A methionine on a strand of the BRICHOS domain of human leukocyte cell-derived chemotaxin 1 is the landmark of this site: side chains from three helices of the starting 78-residue minibinder converge on it. Nearby, the target offers further strands, a lysine-bearing helix and a long loop. All structures here are computed, and every verdict on binding is a prediction from the modeled interface, not a measurement.

Target: GSGAEEAIAVNDFQNGITGIRFAGGEKCYIKAQVKARIPEVGAVTKQSISSKLEGKIMPVKYEENSLIWVAVDQPVKDNSFLSSKVLELCGDLPIFWL

Starting binder: NVELILNEIVKLLGNISKSSREIGYLLKEFISKAKSPKERVAVFSVFIEFIAEFKYFSKYEEYDKVYNILIELIKEYQ

Folding the sequences together gives this model.
Amino acid sequence: GSGAEEAIAVNDFQNGITGIRFAGGEKCYIKAQVKARIPEVGAVTKQSISSKLEGKIMPVKYEENSLIWVAVDQPVKDNSFLSSKVLELCGDLPIFWL
Amino acid sequence: NVELILNEIVKLLGNISKSSREIGYLLKEFISKAKSPKERVAVFSVFIEFIAEFKYFSKYEEYDKVYNILIELIKEYQ
Repeated sequence: GSGAEEAIAVNDFQNGITGIRFAGGEKCYIKAQVKARIPEVGAVTKQSISSKLEGKIMPVKYEENSLIWVAVDQPVKDNSFLSSKVLELCGDLPIFWL
Repeated sequence: NVELILNEIVKLLGNISKSSREIGYLLKEFISKAKSPKERVAVFSVFIEFIAEFKYFSKYEEYDKVYNILIELIKEYQ
């Protein structure tokens, strides 16, 4: 359904980072992904699936005020570690670690 | 029936958006290519990891429901 704080998320699985941008928001947020152990088997591998999921825009719904309480209050100064997909999501907005 | 369960996942993700529905179709595609129970478990495990990123910080209940379905599928098809 529609929520007041709709956002979109983009995943960078190679670097283990998720970017989040709220509609009409003035900040871009990034978080480290939680990693789990996944066995590699046959023609179906984590990498083959992850390559298909990489960069897909996923809708999320969250209260941005809840993120403000946990986000680092200084923006990232050097964004060179971020993928092009996360940088496209963030645009010119300042980027904050969660 | 795995097919019916996978169709429910597609429906749940589709309630959120077209882009999330495509994740459901990718899951079905990789399951159709899996040639062994071990491969099926690996597919479910990757999608569980993917969905977990949204279950824990998103208010869309559909992500939580899909996560739980995938957990049950792994238990049933090990």

Each mutant is made from, and compared with, the reference, meaning the best design so far. Mutations are always in the binder.

## Mutant 1: positions 19, 49, 59

p.Ser19Pro + p.Glu49Gln + p.Lys59Leu ranks worse than the start. In the starting binder, Ser19 and Lys59 hydrogen-bond to the backbone of target Ile57 and Lys61, respectively, and Glu49 forms a salt bridge with target Lys46. The mutant cannot be placed reliably, so contacts don't explain the loss.

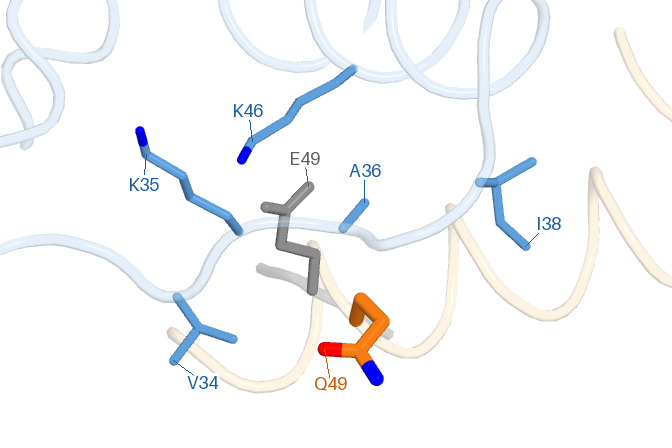
Binder p.Glu49Gln near target Ala36 and Lys46, with the old side chain gray, the new one orange and target residues blue. In every panel, a dashed line is a polar contact in that particular model; the text follows the consensus of the predictions, so the two can differ.

## Mutant 2: positions 38, 43, 47

p.Lys38Ser + p.Val43Phe + p.Phe47Trp ranks about level and is not kept. Both new rings rest on target Ile49, and Trp47 also reaches target Leu53. However, binder Val46 loses target Ile38 and Lys46, so the added bulk may simply trade one contact for another.

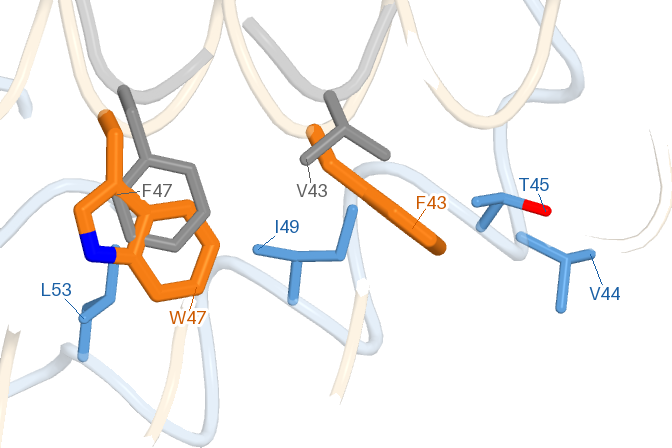
Binder p.Val43Phe + p.Phe47Trp beside target Val44, Ile49 and Leu53.

## Mutant 3: positions 47, 49, 57

p.Phe47Trp + p.Glu49Asp + p.Phe57Ile brings no clear predicted change, so the start remains the reference. Binder Trp47 exchanges target Ile49 for Leu53. The shorter Asp49 retains the salt bridge to target Lys46 but loses the hydrogen bond to target Ala36. Binder Ile57 keeps target Ile20 and Lys31 and adds Val60.

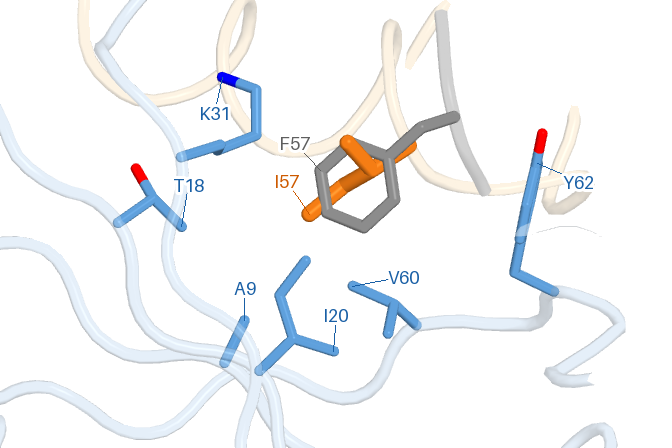
Binder p.Phe57Ile among target Ile20, Lys31 and Val60.

## Mutant 4: positions 19, 49, 57

p.Ser19Pro + p.Glu49Gln + p.Phe57Ile is a predicted gain and becomes the reference. Binder Pro19, lacking a hydroxyl, gives up serine's hydrogen bond. Neutral Gln49 leaves target Ala36 and Lys46 for Ile38, while binder Ile57 again adds target Val60.

Mutant 1 shares the first two mutations, so the difference lies in gaining isoleucine at 57, keeping binder Lys59, or both.

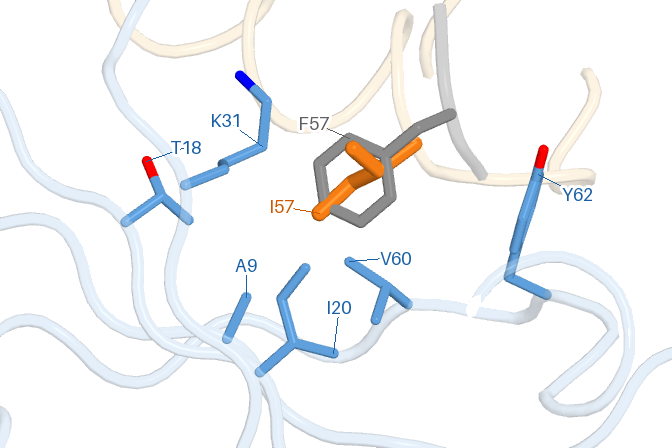
Binder p.Phe57Ile with target Ile20, Lys31, Val60 and Tyr62.

## Mutant 5: positions 46, 53, 56

p.Val46Phe + p.Glu53Asn + p.Tyr56Glu is a large predicted loss. In the reference, binder Val46 sits against the target helix, Glu53 pairs with target Lys31, and Tyr56 has no stable partner. No dependable complex emerges for the mutant, leaving the cause open.

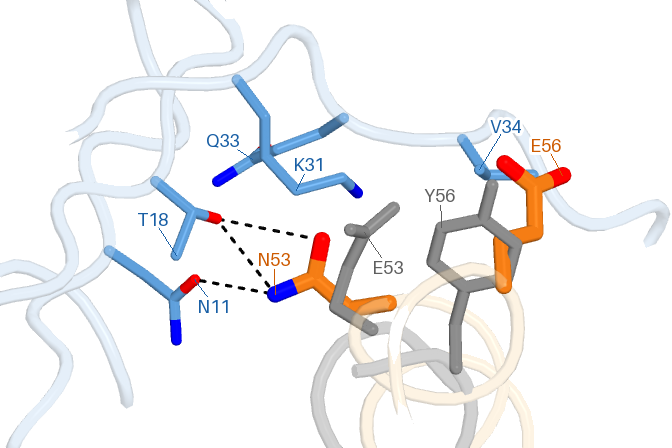
Binder p.Glu53Asn + p.Tyr56Glu near target Lys31, Gln33 and Val34.

## Mutant 6: positions 30, 42, 46

p.Phe30Glu + p.Ala42Asp + p.Val46Phe is more likely to bind, by the model, and is carried forward. On binder helix 2, Glu30 turns packing against target Lys52 into a salt bridge. On helix 3, Asp42 adds a hydrogen bond to the backbone of target Gly42, and Phe46 extends to target Phe13, Val41, Ser50 and Leu53. Any of these could contribute.

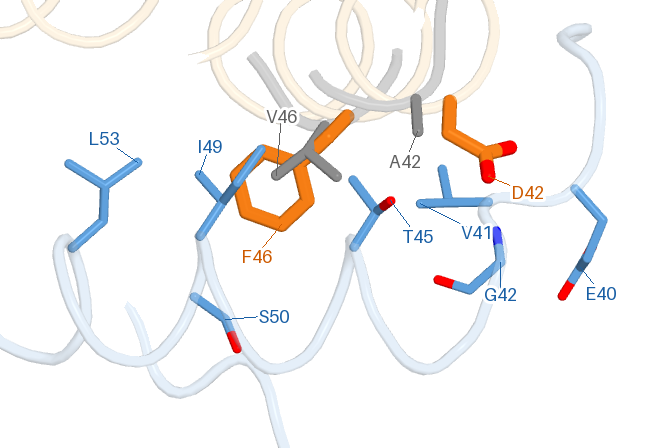
Binder p.Ala42Asp + p.Val46Phe with target Val41, Gly42, Ile49 and Leu53.

## Mutant 7: positions 23, 38, 46

p.Ile23Leu + p.Lys38Arg + p.Phe46Val ranks worse. Binder Leu23 only grazes target Met58, and Val46 retains just target Val41 and Ile49. Binder Arg38 gains a hydrogen bond to the backbone of target Glu40, but Asp42 loses its own to that loop. Looser packing is a plausible cause.

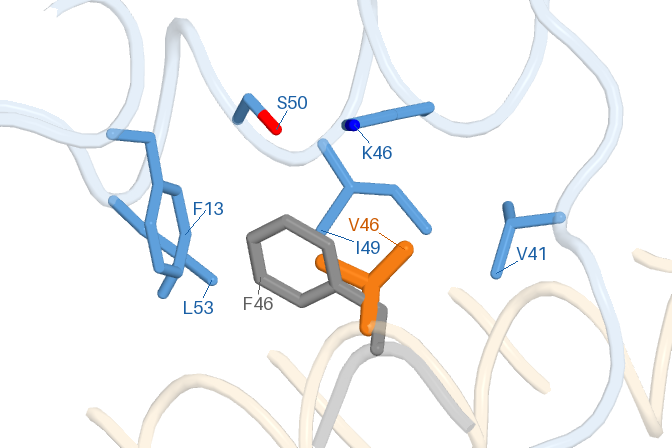
Binder p.Phe46Val among target Phe13, Val41, Ile49 and Leu53.

## Mutant 8: positions 29, 53

With p.Glu29Ala + p.Glu53Arg, the design ranks far worse. Binder Glu29 has no lasting target contact, whereas Glu53 engages target Thr18, Lys31, Gln33 and Val34. Arginine would put a long, positive side chain near that lysine, but without a trustworthy modeled complex, repulsion is only a guess.

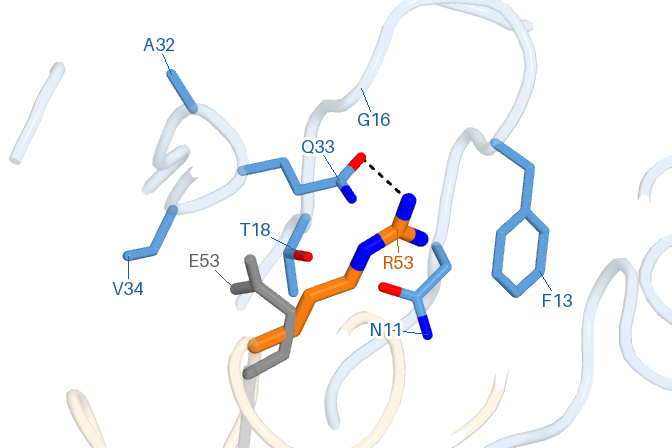
Binder p.Glu53Arg near target Thr18, Gln33 and Val34.

## Mutant 9: positions 26, 45, 49

p.Leu26Met + p.Ser45Asp + p.Gln49Asp gives a predicted loss. Binder Met26 keeps leucine's partners, while Asp45 and Asp49 form salt bridges with target Lys46 and Lys35, respectively. Those pairs may not repay the loss of Gln49's hydrogen bonds to the backbone of target Val34 and Ala36.

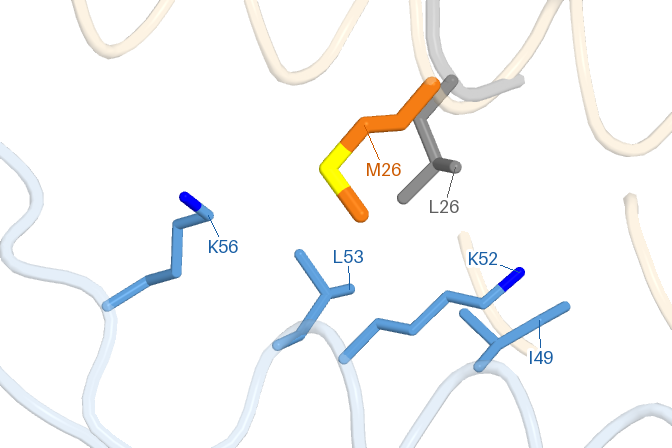
Binder p.Leu26Met beside target Lys52 and Leu53.

## Mutant 10: positions 45, 49

p.Ser45Val + p.Gln49Thr is much less likely to bind, by the model. Binder Val45 settles on target Val41, which binder Phe46 lets go. The short Thr49 engages target Arg37 in place of Val34 and Ala36, again suggesting that glutamine's reach to the loop backbone is useful.

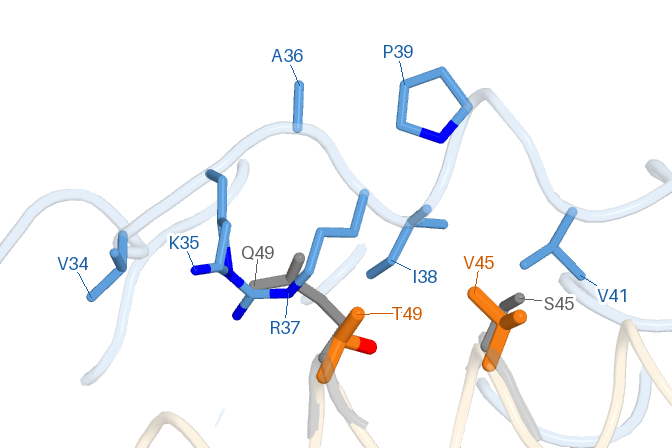
Binder p.Ser45Val + p.Gln49Thr with target Val34, Ala36, Arg37 and Val41.

## Mutant 11: positions 46, 53

p.Phe46Val + p.Glu53Asn delivers a large predicted gain and becomes the reference. Binder Asn53 drops the salt bridge with target Lys31 and hydrogen-bonds to target Asn11, a natural pairing of amides. Val46 covers less of the target than phenylalanine, but binder Ser45 and Phe47 now meet target Ile38 and Leu53, respectively.

Each mutation also appears in a losing combination (mutants 5 and 7), so context matters. Perhaps the shorter residues seat helix 3 better together.

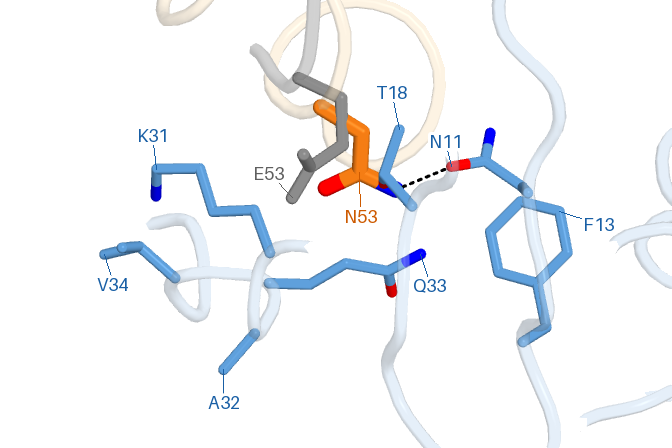
Binder p.Glu53Asn with target Asn11, Lys31 and Gln33.

## Mutant 12: positions 58, 60

p.Ser58Gln + p.Tyr60Asp ranks far worse. In this binder loop, Gln58 preserves serine's contacts. Asp60 gains a salt bridge to target Lys61 but surrenders tyrosine's packing along target Pro59, Val60 and Lys61. The missing ring is the likelier cause, though binder Asn53 also loses its hydrogen bond.

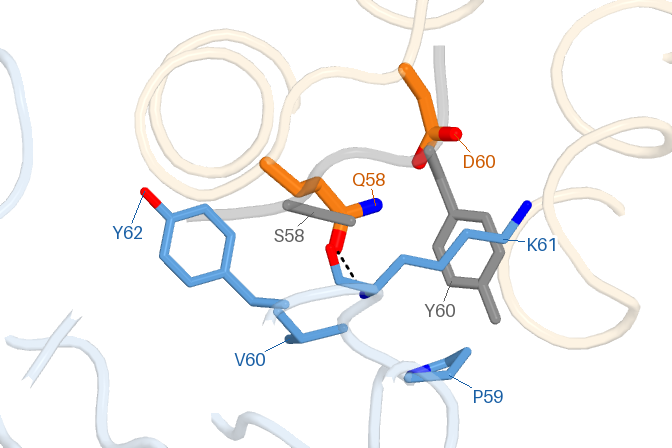
Binder p.Ser58Gln + p.Tyr60Asp beside target Pro59, Val60 and Lys61.

## Mutant 13: positions 26, 49, 59

p.Leu26Ile + p.Gln49Glu + p.Lys59Gly is less likely to bind, by the model. Binder Ile26 loses target Leu53, and Glu49 regains target Lys46 while losing Val34. Binder Gly59 no longer pairs with the backbone of target Lys61, possibly because glycine loosens the loop.

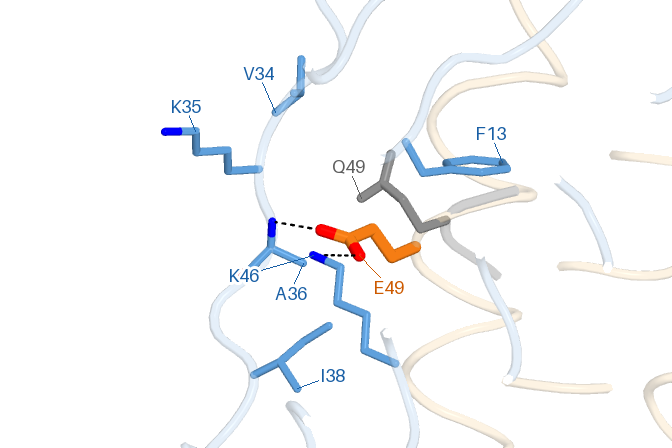
Binder p.Gln49Glu near target Val34, Ala36 and Lys46.

## Mutant 14: positions 23, 53, 57

p.Ile23Leu + p.Asn53Gln + p.Ile57Lys is roughly a predicted tie, so the reference stands. Binder Leu23 keeps isoleucine's partners, and Gln53 moves its hydrogen bond to the backbone of target Val34. Binder Lys57 leaves target Ile20, Lys31 and Val60 for Tyr62. These positions may be tolerant, or the effects may cancel.

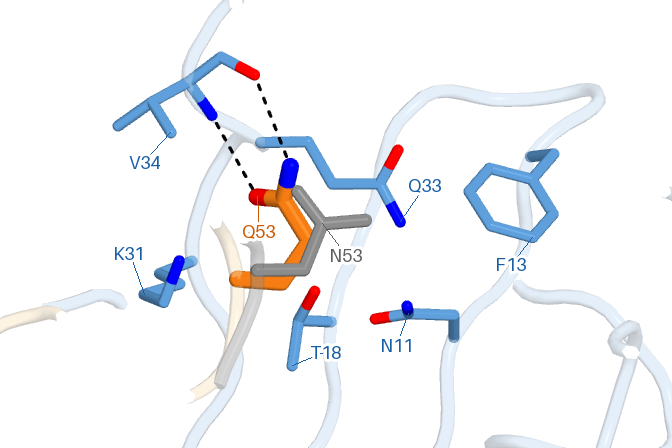
Binder p.Asn53Gln with target Asn11, Gln33 and Val34.

## Mutant 15: positions 46, 50, 54

p.Val46Thr + p.Phe50Leu + p.Phe54Trp produces a large predicted loss. In the reference, both phenylalanines press on target Met58, with Phe50 also against target Phe13 and Phe54 against target Val60. Resizing them and adding a hydroxyl at 46 may spoil this hydrophobic fit, but the mutant's placement is too uncertain to tell.

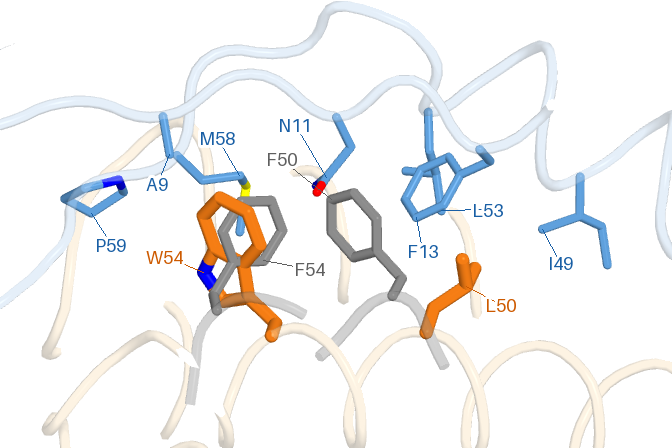
Binder p.Phe50Leu + p.Phe54Trp near target Asn11, Phe13 and Met58.

## The resulting design

Mutant 11 is the best overall and ranks far better than the start. It carries p.Ser19Pro + p.Phe30Glu + p.Ala42Asp + p.Glu49Gln + p.Glu53Asn + p.Phe57Ile, with position 46 back at valine.

Final binder: NVELILNEIVKLLGNISKPSREIGYLLKEEISKAKSPKERVDVFSVFIQFIANFKYISKYEEYDKVYNILIELIKEYQ

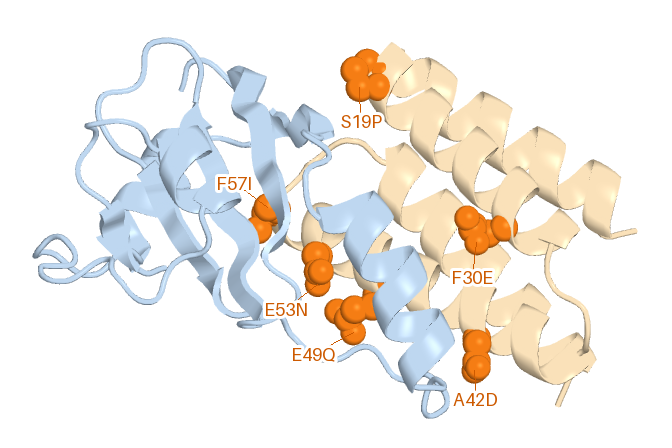
The final complex, with the target pale blue, the binder pale orange and side chains that differ from the start as orange spheres.

The predictions favor a hydrophobic center: binder Phe50 and Phe54 around target Met58, Val46 and Phe47 against the target helix, and Ile57 on the strands. In the following binder loop, they favor an aromatic Tyr60 and intact backbone pairing at Lys59.

Around that center, they favor neutral amides at binder 49 and 53, facing the target's loop backbone and Asn11, with Asn53 accompanied by valine at 46. Acids at binder 30 and 42 complement target Lys52 and the Gly42 backbone.

Combinations to avoid, by the model, include those with arginine at binder 53, a shortened Gln49, glycine at 59, aspartate at 60 or resized central phenylalanines. A new salt bridge is no guarantee of a predicted gain, and since every mutant changes several residues, each single-position preference remains an inference.